# Nanobody variants against the BMX PH domain

The target was the PH domain of mouse cytoplasmic tyrosine-protein kinase BMX.

Target sequence: KSILEELLLKKSQQKKKMSPNNYKERLFVLTKTSLSYYEYDKMKRGSRKGSIEIKKIRCVEKVNLEEQTPVERQYPFQIVYKDGLLYVYASNEESRCQWLKALQKEIR

Starting nanobody, numbered sequentially rather than by an antibody scheme: QLQLVESGGGLVQAGGSLRLSCTASGSAYAMAWFRQGPGKEREFVAYIFVFLGNTNYADSVKGRFTISRDNAKNTLYLQMNSLKSEDTAVYYCAAIGSRPFDEIVWGKGTRVTVSS

In silico complex, binder last:
Amino acid sequence: KSILEELLLKKSQQKKKMSPNNYKERLFVLTKTSLSYYEYDKMKRGSRKGSIEIKKIRCVEKVNLEEQTPVERQYPFQIVYKDGLLYVYASNEESRCQWLKALQKEIR
Amino acid sequence: QLQLVESGGGLVQAGGSLRLSCTASGSAYAMAWFRQGPGKEREFVAYIFVFLGNTNYADSVKGRFTISRDNAKNTLYLQMNSLKSEDTAVYYCAAIGSRPFDEIVWGKGTRVTVSS
């Protein structure tokens, strides 16, 4: 049963040091055991693009990123986990805070 | 409360073109066009994400229809080229917030009739 579901922007992993940043819309789904993200296509949840077990998440926090259009007015936070790092962008501050609160509760 | 107003529908000859517009009174995370032909269920036509501008199309309209948005005017467009009789339908503008289980906001529709 999901705790929170929302369309957020996810920063793609850069393959080359000088590559432009890529961002994707993803449907994020938080449960008590996992944080998963899916393609959202044709007004529907699509394929799962990734999943992180809650027990592997080390921290979640607001970040300051120097971003330009199109993401300059988004609200970034990061999710640090055992195998890496996700940068995620909420469309407003209330949403960012809700995600941080929900994730922090579940990783305790 | 978000409101959507469509315009641009009409009668057009097969092979012709038409451009639909939809003006929104507020912000959305994504906007879409759907259509409902005579005796048919409402079907997806095209979808655009407001911030990144990424688009998706139904297979039946790929290459013929183009969805776009003017952010300054808060207006969604559907450019329809190479129109066919099977494109005859009432076209609806739709919008969603970032939480897709929330209620979809629908416009009242604009009628497109394609004649031979």

All structures and outcomes below were computed predictions, and none was tested experimentally.

## Asn54→Tyr

In the starting design, the first incumbent, binder Asn54 hydrogen-bonded to target Glu25. With tyrosine there, the design was expected to be a weaker binder. It could not be placed reliably on the target, perhaps because the bulky ring could not reproduce that short polar contact.

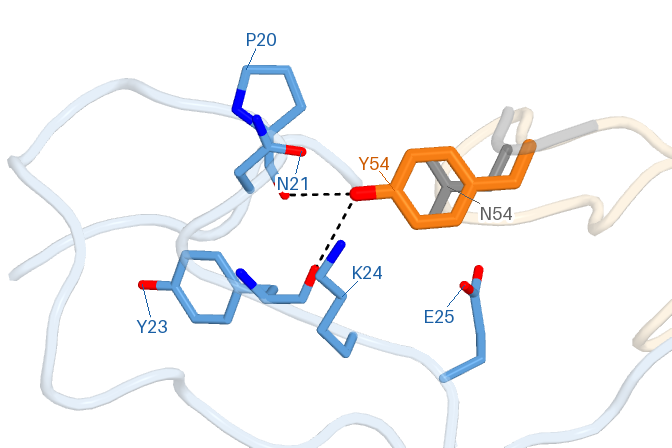
Asn54→Tyr near target Tyr23, Lys24 and Glu25, with the old side chain gray, the new one orange and target residues blue. Dashes in these pictures mark polar contacts in a single prediction; the text follows the consensus of the predictions, so the two can differ.

## Phe51→Leu and Leu52→Ile

Binder Phe51 rested against target Ser91, while Leu52 sat among target Leu9, Tyr23, Lys24, Glu25 and Pro70. Swapping both made the design far inferior by the score. No dependable complex emerged. Both replacements were hydrophobic, which suggested that shape mattered at one or both positions.

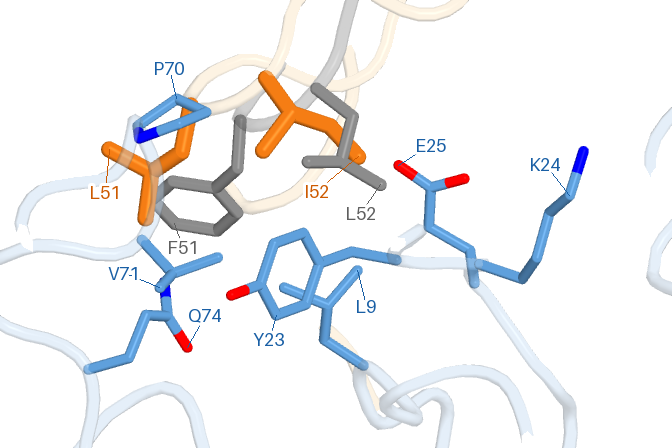
Phe51→Leu and Leu52→Ile beside target Leu9, Tyr23, Glu25 and Pro70.

## Leu52→Asn and Ser98→Tyr

This design altered the same leucine along with binder Ser98, which hydrogen-bonded to target Glu6 and paired backbone to backbone with target Leu7. A much weaker binder was expected. Its position on the target was uncertain. Asparagine may have sacrificed nonpolar packing, or tyrosine may have crowded the backbone pairing.

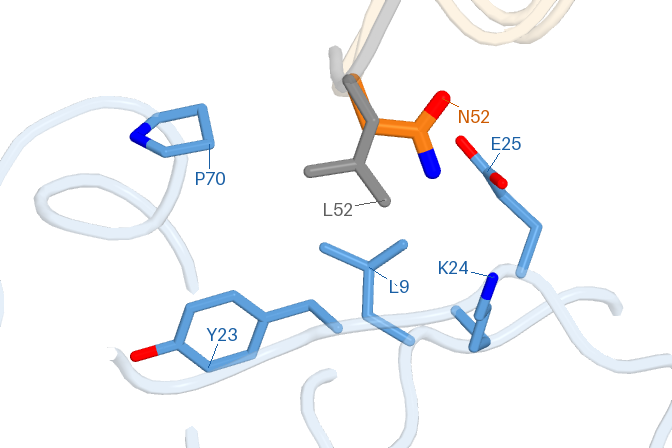
Leu52→Asn, overlaid on the incumbent's pose, among target Leu9, Tyr23, Lys24, Glu25 and Pro70.

## Phe51→Ile and Pro100→Phe

Binder Phe51 touched target Ser91, and Pro100 lay against target Leu7, Leu27 and Tyr40. By the score, the double swap was far inferior. It gave no trustworthy structure. A phenyl ring may have been too large for the proline's site, although the swap at 51 could also have contributed.

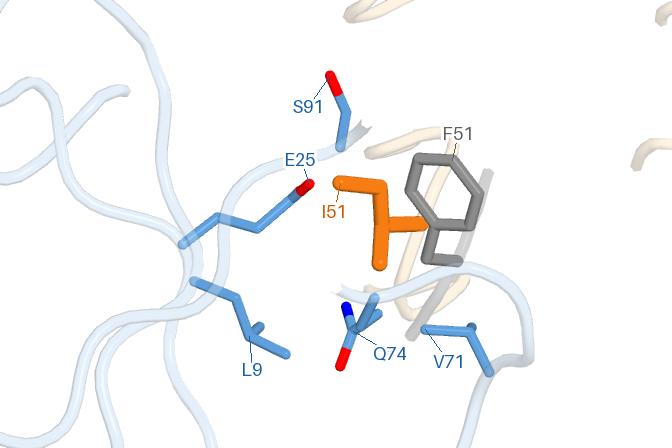
Phe51→Ile with target Leu9, Val71, Gln74 and Ser91.

## Tyr29→Phe and Leu52→Ile

Binder Tyr29 contacted target Leu7 and Ser91, and Leu52 occupied the patch around target Leu9 and Tyr23. These conservative swaps were expected to give a much weaker binder. The binding arrangement was unresolved, and this design alone could not distinguish the effect of the lost hydroxyl from that of the shifted branch.

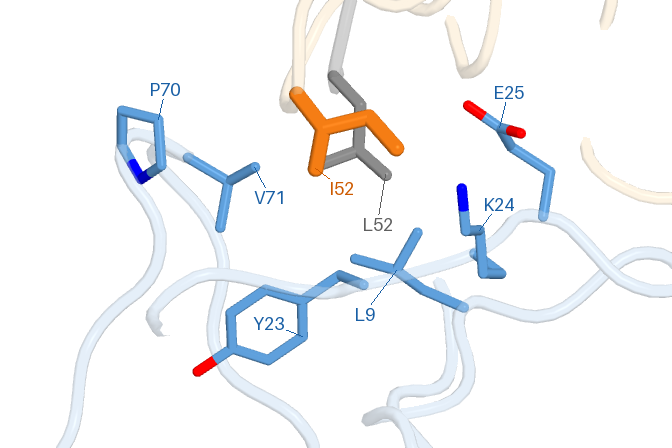
Leu52→Ile amid target Leu9, Tyr23, Lys24, Glu25 and Pro70.

## Ile96→Leu

Binder Ile96 lay against target Tyr40 and Met43. Leucine left the design about level by the score, and the incumbent stayed. Leu96 kept the Met43 contact, but neither it nor binder Phe49 now reached Tyr40, so those particular contacts appeared dispensable.

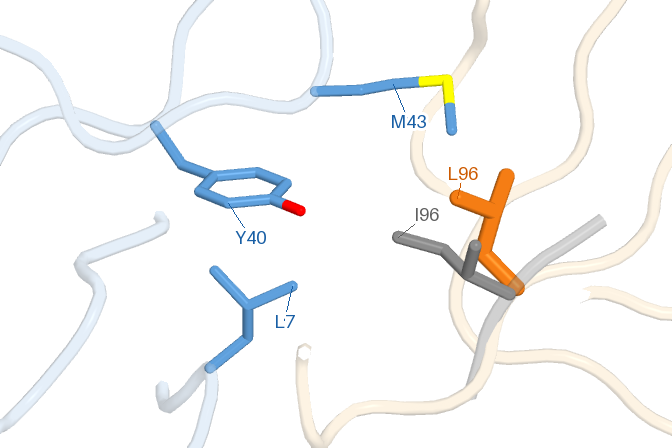
Ile96→Leu next to target Leu7, Tyr40 and Met43.

## Ser98→Met

Binder Ser98, hydrogen-bonded to the target strand at Glu6 and Leu7, was next swapped alone. The expected result was a much weaker binder, for which no reliable placement was found. A small polar residue probably suited this position because it could bond to Glu6 while letting the backbones approach closely.

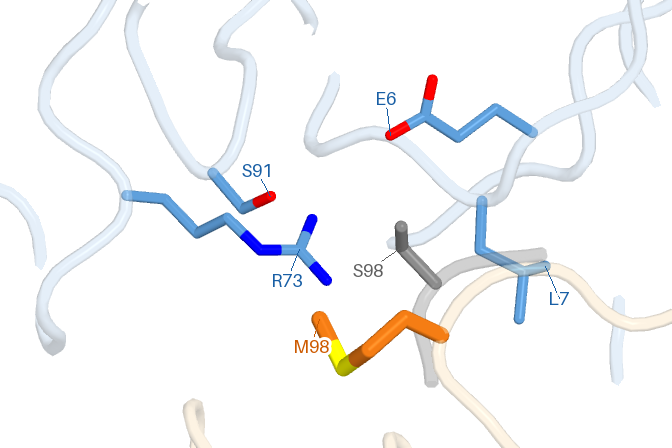
Ser98→Met alongside target Glu6 and Leu7.

## Tyr29→Pro

Proline replaced the binder tyrosine that touched target Leu7 and Ser91. This design proved far inferior by the score and had no well-defined pose. Proline removed the aromatic surface and restricted the backbone, either of which could have disturbed the loop's fit.

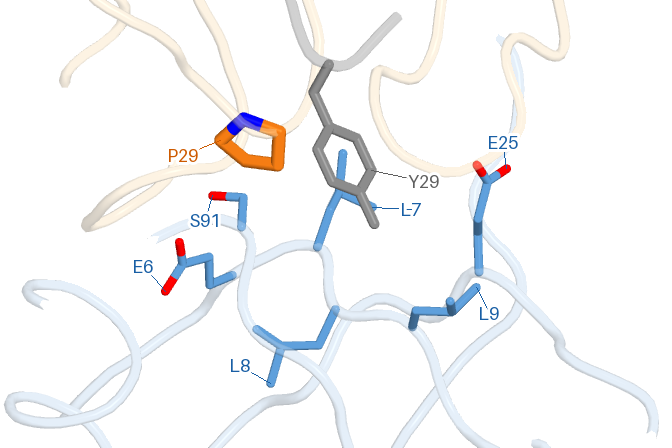
Tyr29→Pro near target Leu7, Leu8 and Ser91.

## Tyr29→Phe

Here binder Tyr29, against target Leu7 and Ser91, lost only its hydroxyl. The design was expected to be a stronger binder and became the incumbent.

Phe29 contacted target Leu7, Leu8 and Glu25, suggesting that a wholly nonpolar ring settled better against the leucine-rich strand. Elsewhere, target Lys42 gained a hydrogen bond from binder Asn56 to its backbone and a salt bridge with binder Asp59, though it also neared the like charge of binder Lys62. Binder Ile96 lost contact with target Tyr40. The result also implicated Leu52→Ile as the costly half of the earlier pair containing Tyr29→Phe.

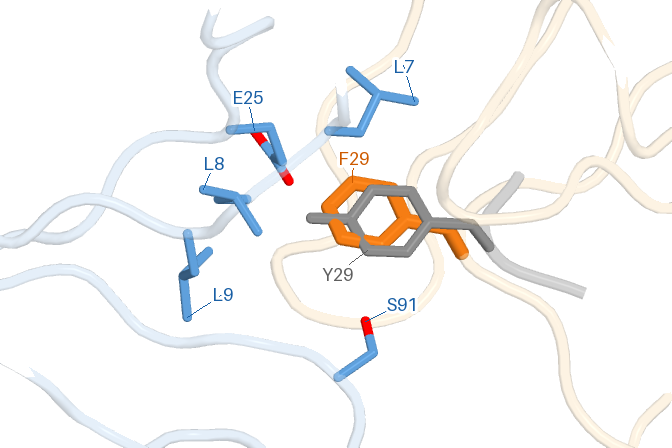
Tyr29→Phe with target Leu7, Leu8, Glu25 and Ser91.

## Phe51→Val and Asn54→Lys

In the new incumbent, binder Phe51 touched target Val71, and Asn54 hydrogen-bonded to target Glu25. The double swap was superior by the score, and both changes were carried forward with Phe29.

Val51 nestled against target Leu9, Pro70 and Gln74. Lys54 formed a salt bridge with target Glu25 and a hydrogen bond to the backbone of target Tyr23, despite lying near target Lys24. Among other shifts, binder Phe29 reached target Leu9, and binder Tyr47 exchanged target Tyr40 for Asp41. Closer packing, charge pairing or both could have explained the gain.

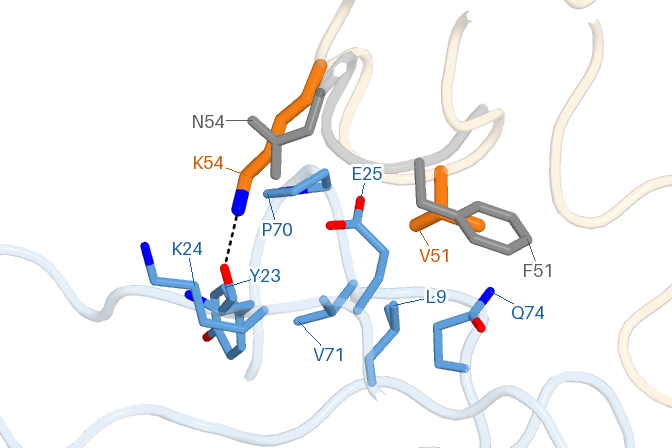
Phe51→Val and Asn54→Lys among target Leu9, Tyr23, Glu25, Pro70 and Gln74.

## Leu52→Ile and Lys54→Pro

Binder Leu52 and Lys54 both engaged the target strand from Tyr23 to Glu25. Replacing them was expected to yield a much weaker binder. Ile52 kept most of the leucine's neighbors but lost target Lys24, while Pro54 only grazed Glu25, without the salt bridge or hydrogen bond. Those losses may have compounded the suspected cost of isoleucine.

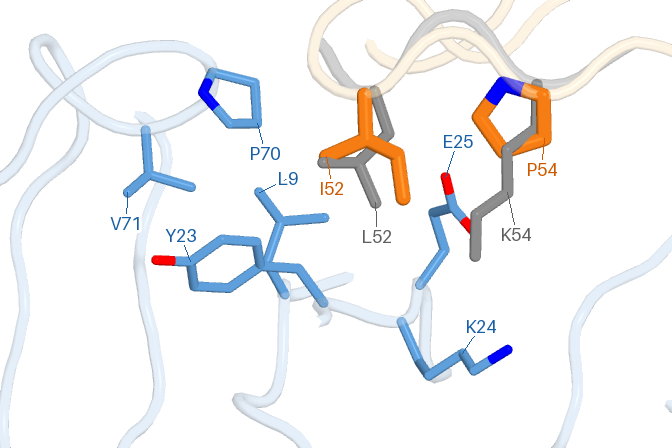
Leu52→Ile and Lys54→Pro beside target Tyr23, Lys24, Glu25 and Pro70.

## Ile96→Gln

Binder Ile96 touched target Tyr40 and Met43 in this incumbent. With glutamine, the score was essentially unchanged, and the swap was not kept. Gln96 preserved both contacts and added a hydrogen bond to Tyr40. The position seemed tolerant, with the new bond perhaps only repaying the cost of taking an amide out of water.

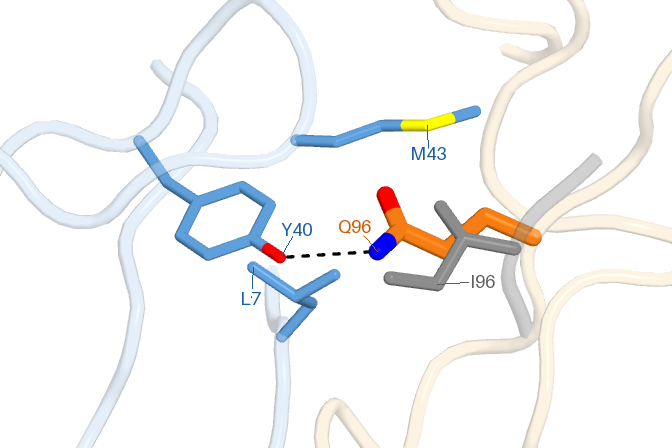
Ile96→Gln near target Leu7, Tyr40 and Met43.

## Leu52→Phe and Asn56→Leu

Binder Leu52 filled its site by target Leu9 and Pro70, while Asn56 hydrogen-bonded to target Asp41 and touched Lys42. The variant was far inferior by the score. No convincing complex was predicted. The ring may have overfilled the site, and a leucine side chain at 56 could not supply the hydrogen bond.

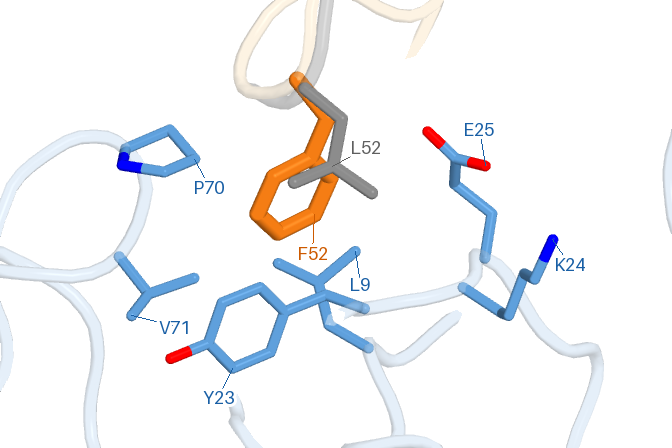
Leu52→Phe, overlaid on the incumbent's pose, with target Leu9, Tyr23, Glu25 and Pro70.

## Phe49→Lys and Phe101→Asn

Binder Phe49 touched target Glu25. Binder Phe101 lay across target Glu5, Leu7, Leu27 and Tyr40, with a backbone hydrogen bond to the last. Without both rings, the design was expected to be a much weaker binder. Lys49 made a salt bridge with Glu25 and bonded to the Tyr40 backbone, but Asn101 held no stable contact, and binder Asn56 lost its bond to target Asp41. The new polar links apparently did not offset these losses.

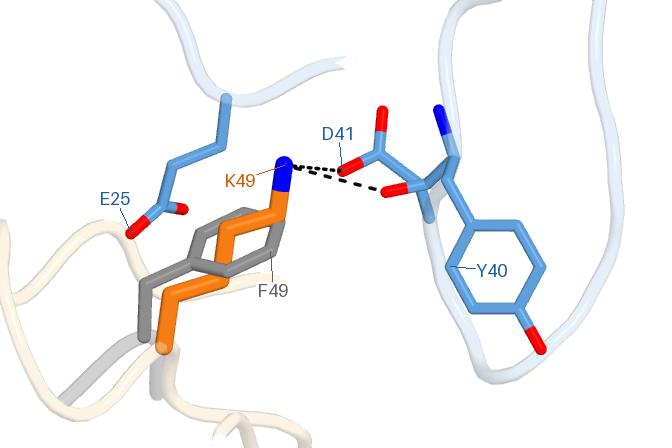
Phe49→Lys with target Glu25, Tyr40 and Asp41.

## Leu52→Lys

This swap changed only binder Leu52, which was surrounded by target Leu9, Tyr23, Lys24, Glu25 and Pro70. The score marked the design as far inferior, and its pose was uncertain. A positive charge was probably ill suited to a partly nonpolar site beside Lys24, even with Glu25 nearby.

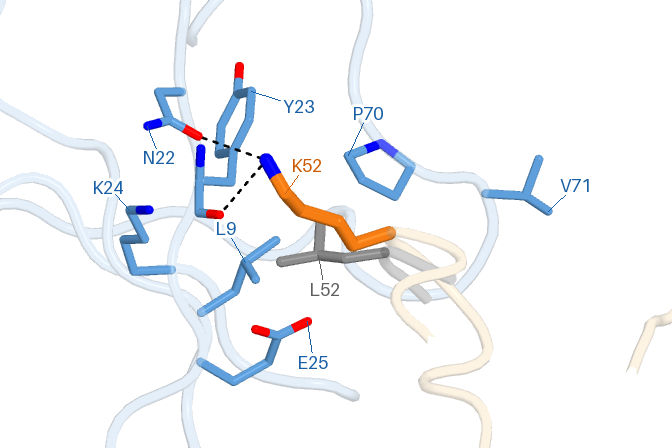
Leu52→Lys among target Leu9, Tyr23, Lys24, Glu25 and Pro70.

## Tyr47→Leu

Binder Tyr47 lay along target Asp41, Lys42 and Met43. The leucine variant was expected to be a stronger binder and took over as the incumbent. Leu47 only brushed target Tyr40 and Met43, while binder Phe49 regained contact with Tyr40. The contacts did not clearly explain the gain, though a smaller residue may have let its neighbors settle.

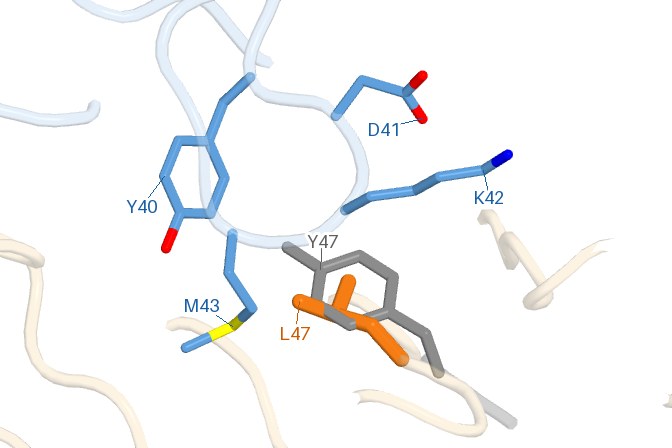
Tyr47→Leu beside target Tyr40, Asp41, Lys42 and Met43.

## Gly97→Met and Arg99→Met

Binder Gly97 scarcely reached target Leu7, whereas Arg99 formed a salt bridge with target Glu6 and a hydrogen bond with target Gln98. The methionine pair was inferior by the score. Met97 added little contact, and Met99 lay against target Leu4 and Glu6 without the polar bonds. Losing those bonds was a plausible cause, although neither swap was tested alone.

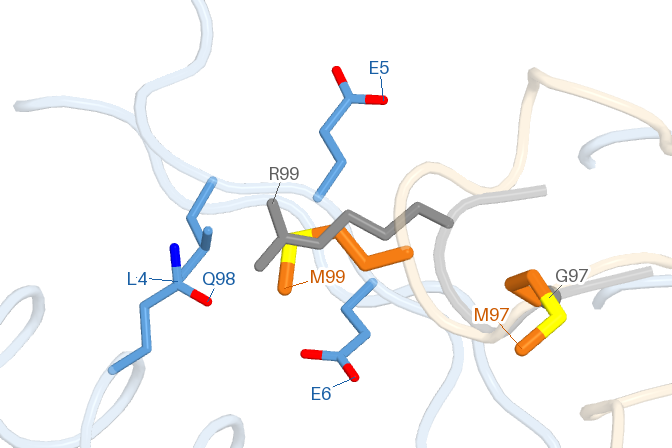
Gly97→Met and Arg99→Met near target Leu4, Glu6 and Gln98.

## Phe49→Arg and Gly97→Val

Binder Phe49 contacted target Glu25 and Tyr40, and Gly97 lightly touched target Leu7. A much weaker binder was expected from these swaps. The complex could not be modelled with confidence. Arginine may have fitted the aromatic site poorly, or valine may have strained the loop leading into binder Ser98.

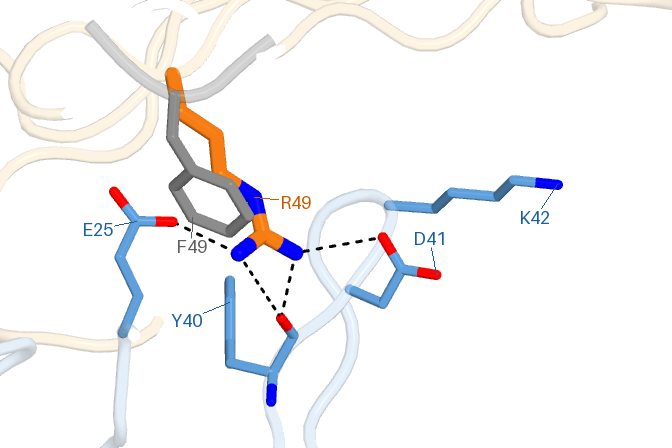
Phe49→Arg with target Glu25, Tyr40, Asp41 and Lys42.

## Phe49→Tyr and Phe101→Ser

Both binder rings touched target Tyr40, with Phe49 also meeting target Glu25 and Phe101 meeting target Leu27. The design was inferior by the score. Tyr49 kept the Glu25 contact and hydrogen-bonded to the Tyr40 backbone, but Ser101 made no lasting contact, and binder Phe29 lost target Leu8. As with Asn101, missing aromatic packing was a likely but unproven cause.

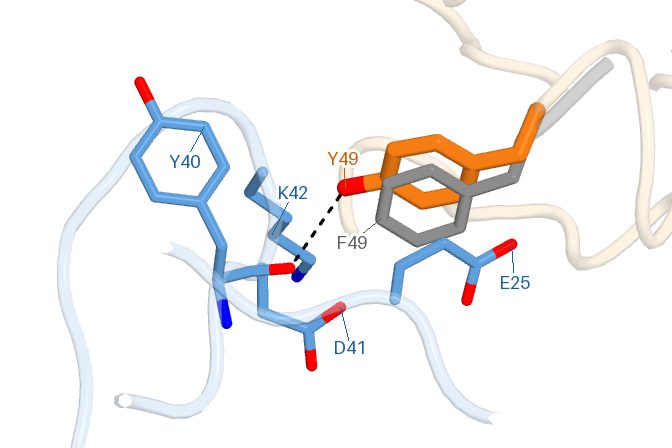
Phe49→Tyr next to target Glu25, Tyr40 and Asp41.

## Tyr29→Phe, Tyr47→Leu, Phe51→Val and Asn54→Lys together

The best design overall carried these four swaps. It had a confidently predicted interface and was expected to be a much stronger binder than the start.

Final sequence: QLQLVESGGGLVQAGGSLRLSCTASGSAFAMAWFRQGPGKEREFVALIFVVLGKTNYADSVKGRFTISRDNAKNTLYLQMNSLKSEDTAVYYCAAIGSRPFDEIVWGKGTRVTVSS

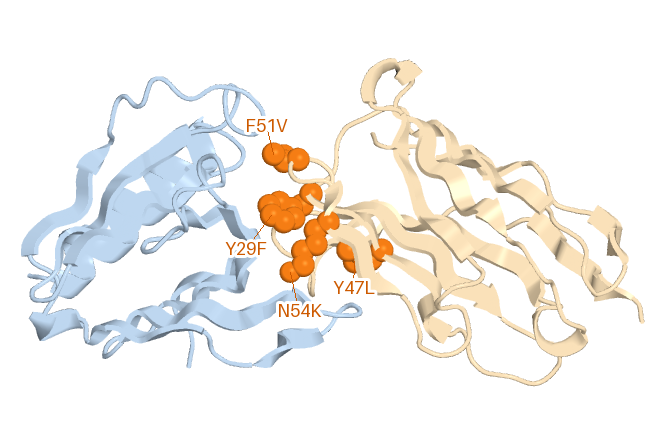
The whole final complex, with the target pale blue, the binder pale orange and the side chains that differ from the start as orange spheres.

The predictions favored closely fitted nonpolar side chains against the target's strands. Binder Phe29 covered target Leu7 and Leu8, Val51 and Leu52 met target Leu9 and Pro70, and Pro100 and Phe101 covered target Leu27 and Tyr40. Binder Phe49 spanned target Glu25 and Tyr40, while binder Phe34, Phe44 and the tolerant position 96 lay against target Met43. Nearby, at binder position 47, leucine was preferred to tyrosine.

The favored polar contacts came from a small serine at binder position 98, bonded to target Glu6 and the Leu7 backbone, from Arg99 opposite target Glu6, and from Asn56 and Asp59 at target Lys42. Binder Lys54 was supported only in combination with Val51, and its salt bridge was not among the final model's contacts.

The predictions argued most consistently against replacing binder Leu52, since every design that did so was far inferior by the score. They also disfavored bulk at binder position 98, proline at 29 and tyrosine at 54. On the less direct evidence of paired swaps, they favored keeping the charge of Arg99, the compact Pro100 and the aromatic ring of Phe101.